A tyrosine on a strand of the target sat where all three binding loops of the starting nanobody met. The target was a transcriptional regulator HTH-type FeoC domain-containing protein from the TACK group, possibly just one domain of it. All structures and binding effects described here were computed, and none was measured in a laboratory.

Target sequence: MEVTEELKQKVYEYVQKKKKVKSKEIAEALNVQKSLVDKAVSMLVDEGKLSFYYNGASYVVTVEYAKELEKKEEEKP

Starting nanobody: QVQLQESGGGLVQPGGSLRLSCAASGRTSRNGLMGWFRQAPGKGREFVASIAMIIGNTDYTDSVKGRFTISRDNAKNTMYLQMNNLKPEDTATYYCARSLVLVGSRSEESYEHWGQGTQVTVSS

Predicted structure:
């Protein structure tokens, strides 16, 4: 099966809604095989729309949200 | 405020080695990259190498593969560039950079913080 633009959009929107989420949860929520979700995530990472965030585990995040988190951490006293 | 300070530059003969360091200061929660860029006189700044600070993944421009090694010490919040078998074409000002996120490691625009640079000169 190939990653469609429809699947990529659904993955992006779910991550945007959940902010920080594991790929397994995305697969379960969309009722899609994890391997296909992983491919979609990888494509979105290459496009600069998603990134990974490491905090004890590996999470999928939007680039915008990840920058927000890291900027807040840099601004702490 | 994150601040970056490079050190370790100098004058070296062809075939020689140098080790650059970049110490980051300030509060960090670090899900980004640190990287090295270089700029020779009259040229644009070009990507040299990067390292993802938590997971350790590296990337190198082709012309330095096998000669340069990037590493980090997260306890010291410091990145290093070991430069072996240096050539005259490696002569440049080397800049340390740090990004907020894991995206676009080779692009200058991906990096929010920059050091002031350290000179590396390879000449006989």

Numbering ran sequentially along each chain, without an antibody scheme, and all edits were to the binder. The starting design served as the first baseline. Its CDR1 lay against target Tyr53, Tyr54 and the stretch from Glu70 to Pro77. CDR2 touched Tyr54, and CDR3 reached from the target helix bearing Lys67 across to Ser51 and Gly48.

The first candidate, I54H+H113D, scored far below the baseline and gave no reliable pose. Binder Ile54 had rested on target Tyr54, while binder His113 had hydrogen-bonded to target Glu74. An aspartate facing that glutamate may have been repelled, though the loss of greasy contact with the tyrosine could also have mattered.

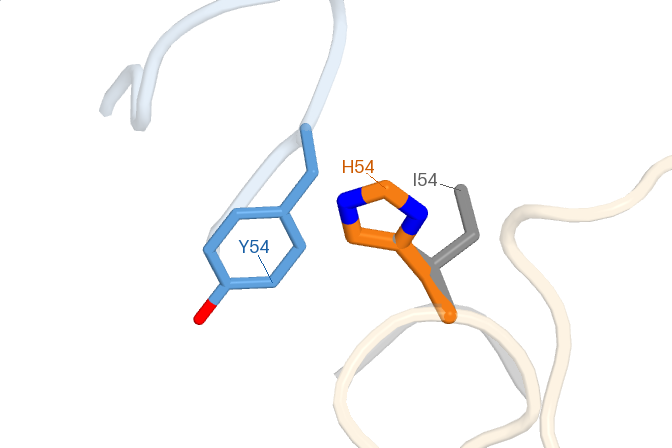
I54H beside target Tyr54, laid onto the earlier pose, with the old side chain gray, the new one orange and target residues blue. Each close-up shows one of several predicted models, with close polar atoms joined by dashes; the text counts only contacts that most of the models share.

R27P+N31I was predicted to weaken binding greatly, leaving the placement uncertain. In CDR1, Arg27 had hydrogen-bonded to the backbone of target Lys76 and Pro77, and Asn31 to that of target Tyr54. Neither proline nor isoleucine has a side chain able to make such bonds.

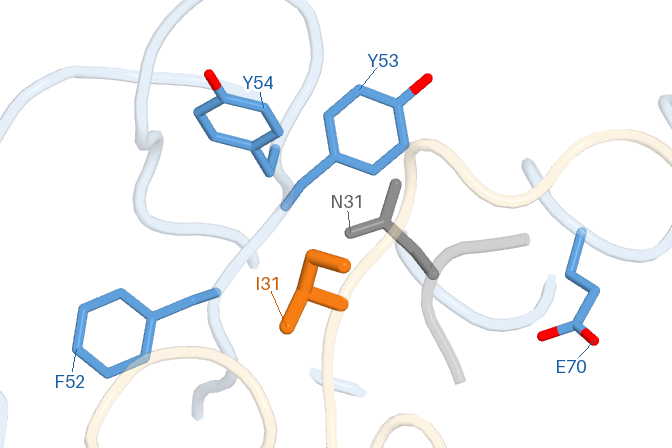
N31I near target Tyr53, Tyr54 and Glu70.

With L100R+L102G, predicted affinity decreased sharply and no dependable complex emerged. Binder Leu100 had lain along target Lys67, Glu70, Lys71 and Glu74, whose long side chains offer nonpolar surface beneath their charges. Binder Leu102 had touched target Tyr54 and bonded through its backbone to Ser51. Arginine brought positive charge near the lysines, while glycine removed packing and probably loosened CDR3.

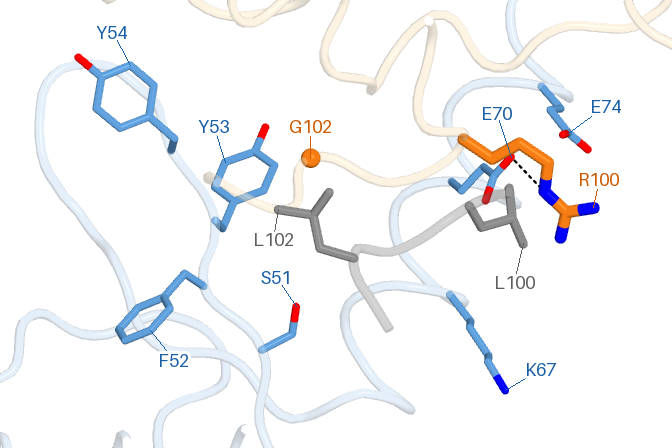
L100R+L102G among target Ser51, Tyr54, Lys67 and Glu70.

N57R+V103S+E108L scored far below the baseline, without a trustworthy pose. Of the three binder residues, only Val103 had made steady contact, against target Gly48. The other edits could have acted through charge or loop shape, so the contacts did not identify a cause.

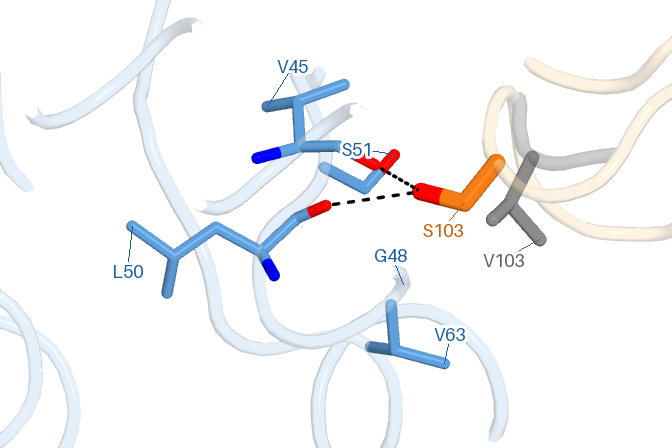
V103S near target Val45, Gly48, Leu50 and Ser51.

Predicted affinity decreased steeply for N31S+V101N+L102Y, which could not be placed with confidence. Serine may have been too short to keep binder Asn31's bond to the target Tyr54 backbone. Asparagine put a polar amide where binder Val101 had nestled against target Ala66 and Lys67, and tyrosine added a ring and hydroxyl beside the target strand.

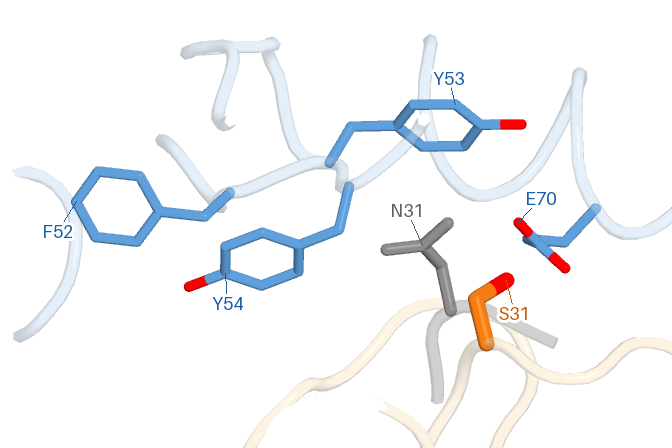
N31S laid onto the earlier pose near target Tyr53, Tyr54 and Glu70.

R27V+S29R+R30I was predicted to bind much more weakly, and its pose was unresolved. Binder Ser29 and Arg30 had only grazed target Glu70. The clearest chemical loss was binder Arg27, since valine could not reproduce its hydrogen bonds to the target's tail.

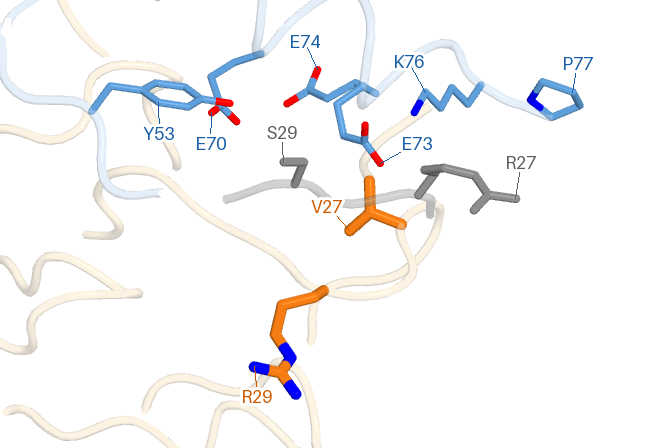
R27V+S29R laid onto the earlier pose near target Glu70, Glu73, Lys76 and Pro77.

I54L+L102F+V103S scored far above the baseline and replaced it. Binder Leu54 touched target Tyr54 as isoleucine had. Binder Phe102 kept the backbone bond to target Ser51 and the contact with Tyr54, and it added both packing and a backbone-to-backbone hydrogen bond with Phe52. Where valine had simply leaned on target Gly48, binder Ser103 hydrogen-bonded to the backbone of Val45 and Leu50 and sat against Ser51.

Elsewhere, binder Gly104 gained a backbone bond with target Val45, and binder Asn31 a bond to Glu70. Binder Val2's contact and His113's bond with target Glu74 were lost, as was Leu100's contact with Lys67. CDR3 appeared to have settled more closely along the target's exposed backbone. No single edit could be credited, and V103S had already appeared in a losing combination.

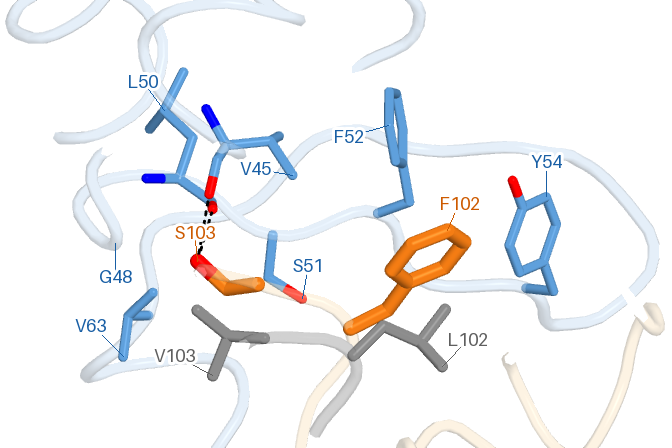
L102F+V103S beside target Val45, Leu50, Ser51, Phe52 and Tyr54.

Against this new baseline, T28S+S29E+V101L brought a large decrease in predicted affinity and no reliable pose. Binder Thr28 had made little contact, but Ser29 now lay against target Glu70 and bonded through its backbone to Glu74, an unwelcoming setting for another acid. Leucine may also have fitted poorly in binder Val101's place against target Ala66 and Lys67.

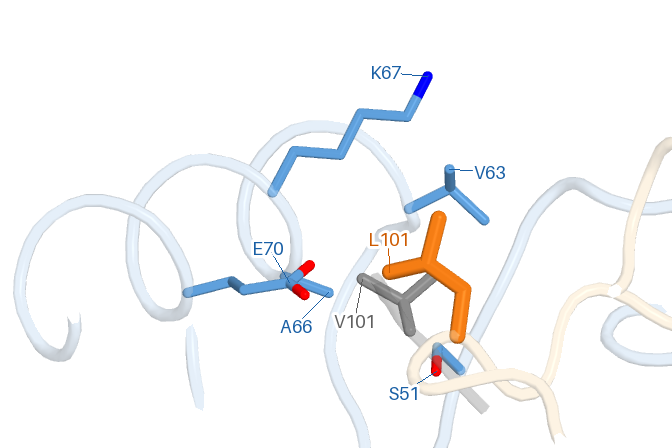
V101L near target Ala66, Lys67 and Glu70.

S29A+L54I+I55F was predicted to weaken binding substantially. Binder Ala29 still touched target Glu70 but lacked the backbone bond to Glu74, while binder Ile54 and Phe55 both stayed against target Tyr54. So modest a change in contacts did not explain the size of the drop.

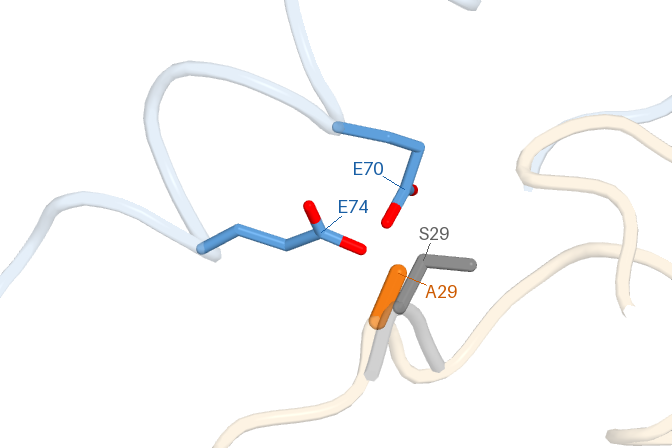
S29A beside target Glu70 and Glu74.

S29G+F102Y+S103R scored far below the baseline, with no convincing placement. Glycine stripped away the binder side chain touching target Glu70, and tyrosine added a hydroxyl to the ring lying on target Phe52 and Tyr54. Arginine was probably too long to bond to target Val45 and Leu50 as binder Ser103 had.

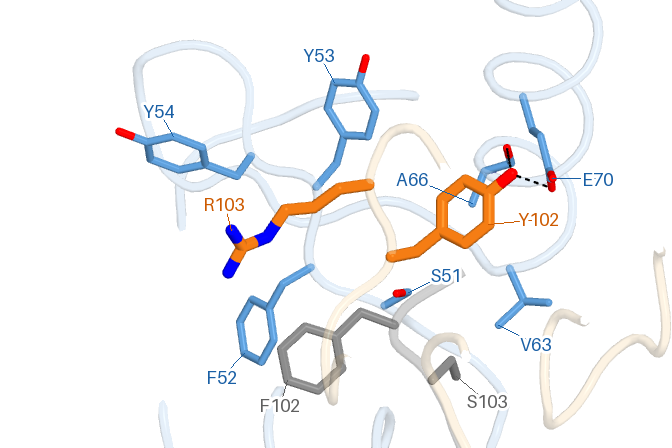
F102Y+S103R near target Ser51, Phe52, Tyr54 and Val63.

For S29N+L100E+G104A, predicted affinity decreased greatly and the pose became uncertain. Glutamate replaced binder Leu100's nonpolar contact with target Glu70 and Lys71, possibly repelling the former. Alanine may have hindered binder Gly104's close backbone approach to target Val45, and asparagine added bulk at binder position 29, next to target Glu70.

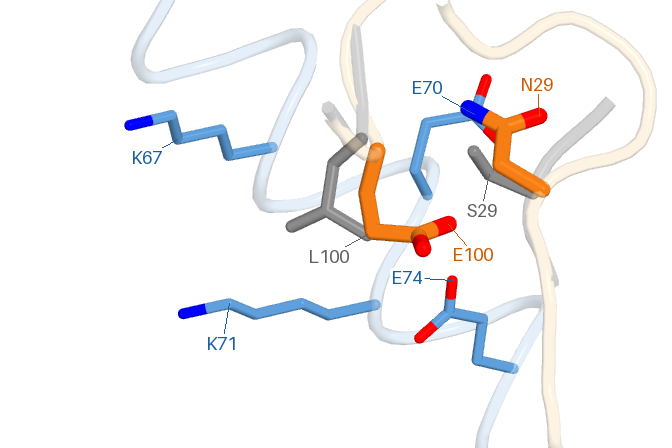
S29N+L100E laid onto the earlier pose near target Lys67, Glu70, Lys71 and Glu74.

I55F+S103D was predicted to weaken binding severely and yielded no dependable complex. An earlier candidate with Phe55 had still rested on target Tyr54, which cast more suspicion on the aspartate. Binder Ser103's hydroxyl could donate a hydrogen bond to backbone carbonyls around target Val45 and Leu50, whereas a charged carboxylate could not.

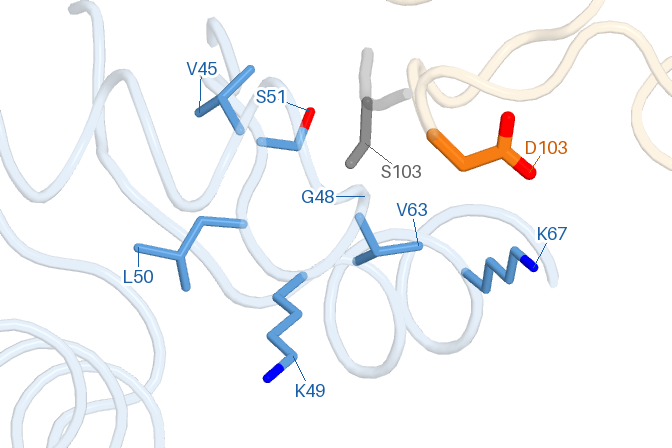
S103D near target Val45, Gly48, Leu50 and Ser51.

S29Y+V101Y+S103Y fell far below the baseline in score and lacked a credible pose. Three small binder residues, lying respectively against target Glu70, the Ala66–Lys67 surface and the Val45/Leu50 backbone, had all become large rings. Crowding was a plausible cause.

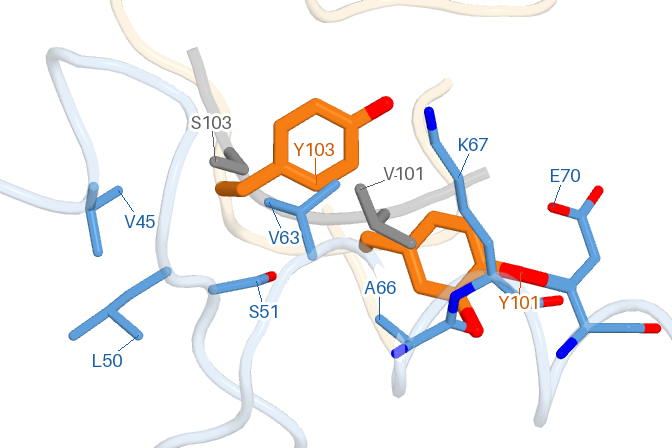
V101Y+S103Y among target Val45, Leu50, Ala66 and Lys67.

A large decrease in predicted affinity followed R27V+R30N+S103D, again without a settled pose. Binder Arg30 had been only marginally engaged, but Arg27 had bonded to the backbone of target Glu73 and Lys76, and Ser103 to that of Val45 and Leu50. The candidate thus gave up hydrogen-bond donors at both ends of the site.

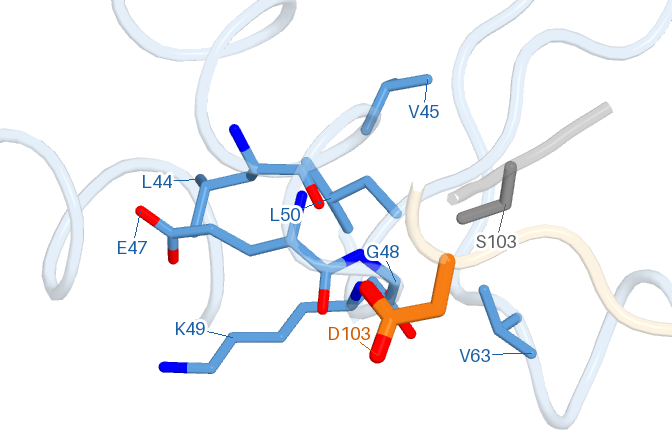
S103D laid onto the earlier pose near target Val45, Gly48 and Leu50.

V101H+G104H scored far below the baseline and could not be positioned reliably. One polar ring replaced binder Val101 against target Ala66 and Lys67, and another replaced Gly104 at the backbone bond with target Val45. Both places may have been too tight for histidine.

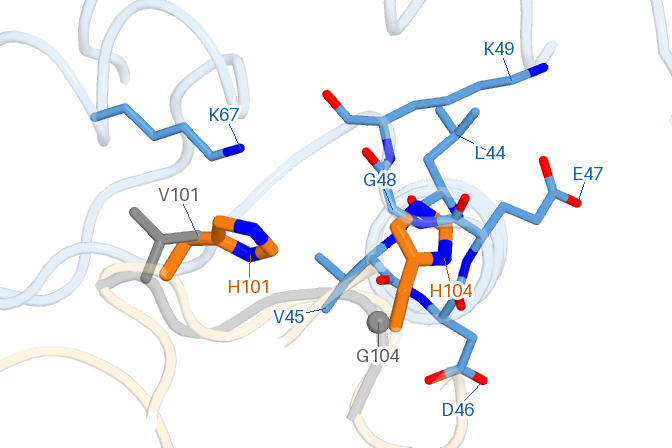
V101H+G104H laid onto the earlier pose near target Val45, Asp46 and Lys67.

S99A+S107R was predicted to strengthen binding and became the baseline. Neither binder serine had made steady contact with the target, nor did Ala99, but Arg107 now lay against target Glu47. Its positive charge plausibly suited that acidic edge, although no salt bridge was seen. Binder Asn31 gained a backbone bond to target Glu70 and binder Leu100 regained Lys67, while binder Arg27 stopped packing against Lys76. An indirect contribution from Ala99 remained possible.

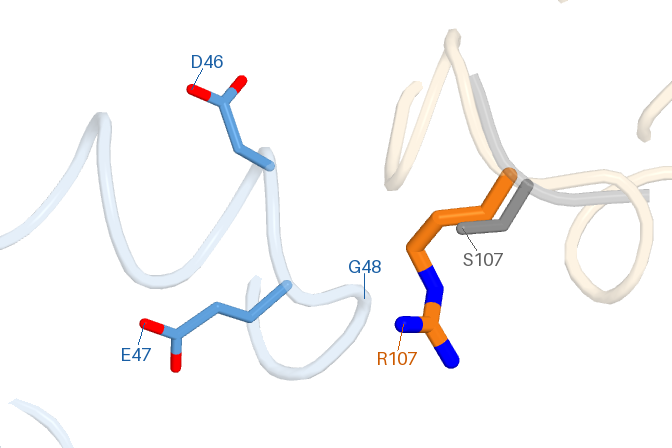
S107R beside target Asp46, Glu47 and Gly48.

G104R+R107D decreased predicted affinity by a wide margin. Binder Arg104 touched target Asp46, Glu47 and Gly48 and bonded to the Glu47 backbone, but glycine's backbone bond with Val45 was gone. Binder Asp107 made no steady contact, as might be expected of an acid near target Glu47. Smaller contacts shifted in both directions, and the previous candidate's gains at binder Asn31 and Leu100 disappeared. The new contacts apparently did not make up for those displaced.

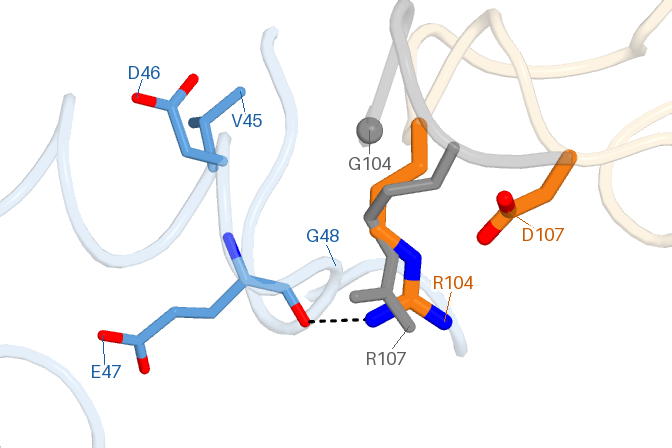
G104R+R107D beside target Val45, Asp46, Glu47 and Gly48.

S103A+E112L was predicted to weaken binding greatly, with no reliable pose. Alanine removed the binder hydroxyl that bonded to target Val45 and Leu50, and leucine removed binder Glu112's salt bridge with target Lys67. Either loss could have been responsible.

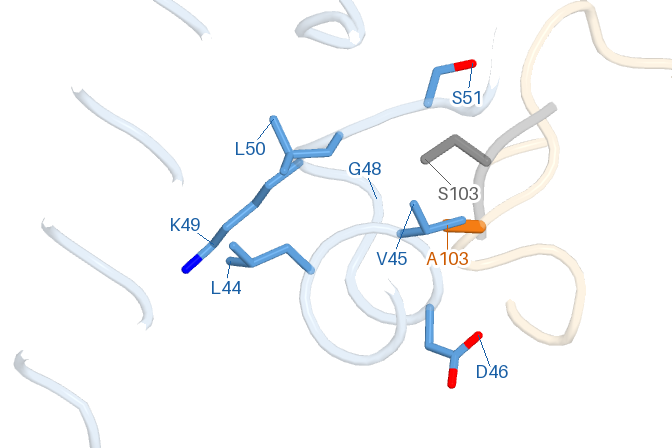
S103A laid onto the earlier pose near target Val45, Leu50 and Ser51.

S29K+S103N+R107K scored far below the baseline, and its placement was uncertain. The lysines at binder positions 29 and 107 offered positive charge to target Glu70 and Glu47, and asparagine could still donate hydrogen bonds. Suitable charge and polarity were evidently not enough, perhaps because the larger amide could not fit where binder Ser103 had.

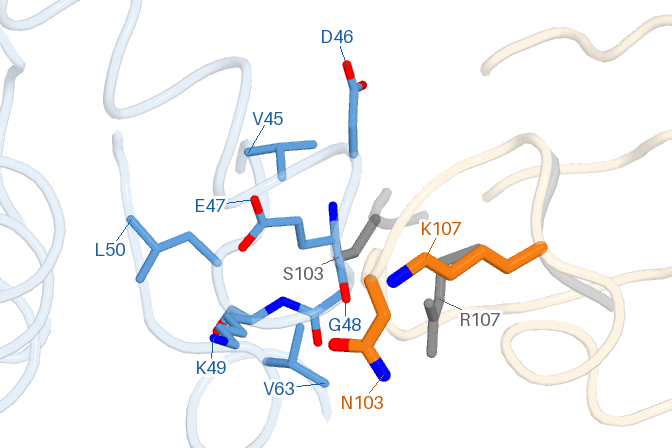
S103N+R107K laid onto the earlier pose near target Val45, Glu47 and Leu50.

The best design overall carried I54L+S99A+L102F+V103S+S107R. It scored far above the starting nanobody and had a confidently predicted interface.

Final sequence: QVQLQESGGGLVQPGGSLRLSCAASGRTSRNGLMGWFRQAPGKGREFVASIAMLIGNTDYTDSVKGRFTISRDNAKNTMYLQMNNLKPEDTATYYCARALVFSGSRREESYEHWGQGTQVTVSS

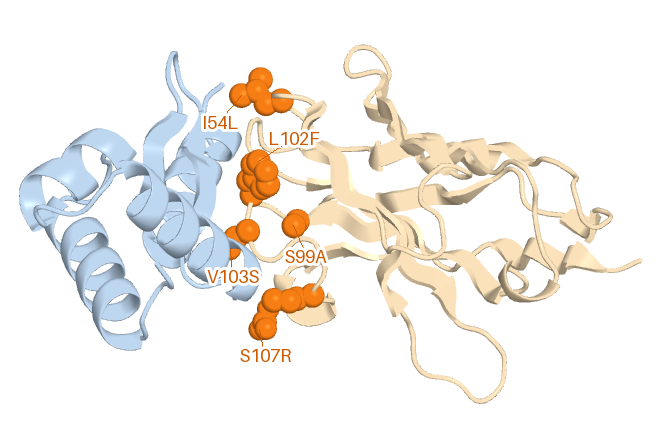
The whole final complex, with the target pale blue, the binder pale orange and side chains that differ from the start shown as orange spheres.

The predictions favored a CDR3 that followed the target's exposed backbone. In the binder, that meant phenylalanine at 102 against target Phe52, a small hydroxyl at 103 bonding to Val45 and Leu50, and glycine at 104 next to Val45. Leucine at binder position 100 and compact valine at 101 covered the target helix around Ala66 to Lys71. Charged binder residues flanked this core, with Arg107 by target Glu47 and Glu112 paired with Lys67. In the other loops, the favored design kept aliphatic residues at 54 and 55 on target Tyr54, Asn31 bonding to Tyr54 and Glu70, a small serine at 29, and Arg27 reaching the backbone of the target's tail.

The predictions disfavored candidates with bulkier or more polar residues at binder position 101, glycine or tyrosine at 102, larger or charged replacements for Ser103 or loss of its hydroxyl, and any side chain tried at 104. The same held for those that removed the hydrogen-bonding side chains at 27 and 31 or placed acids near the target's glutamates. Because every candidate combined edits, these preferences remained inferences about individual positions.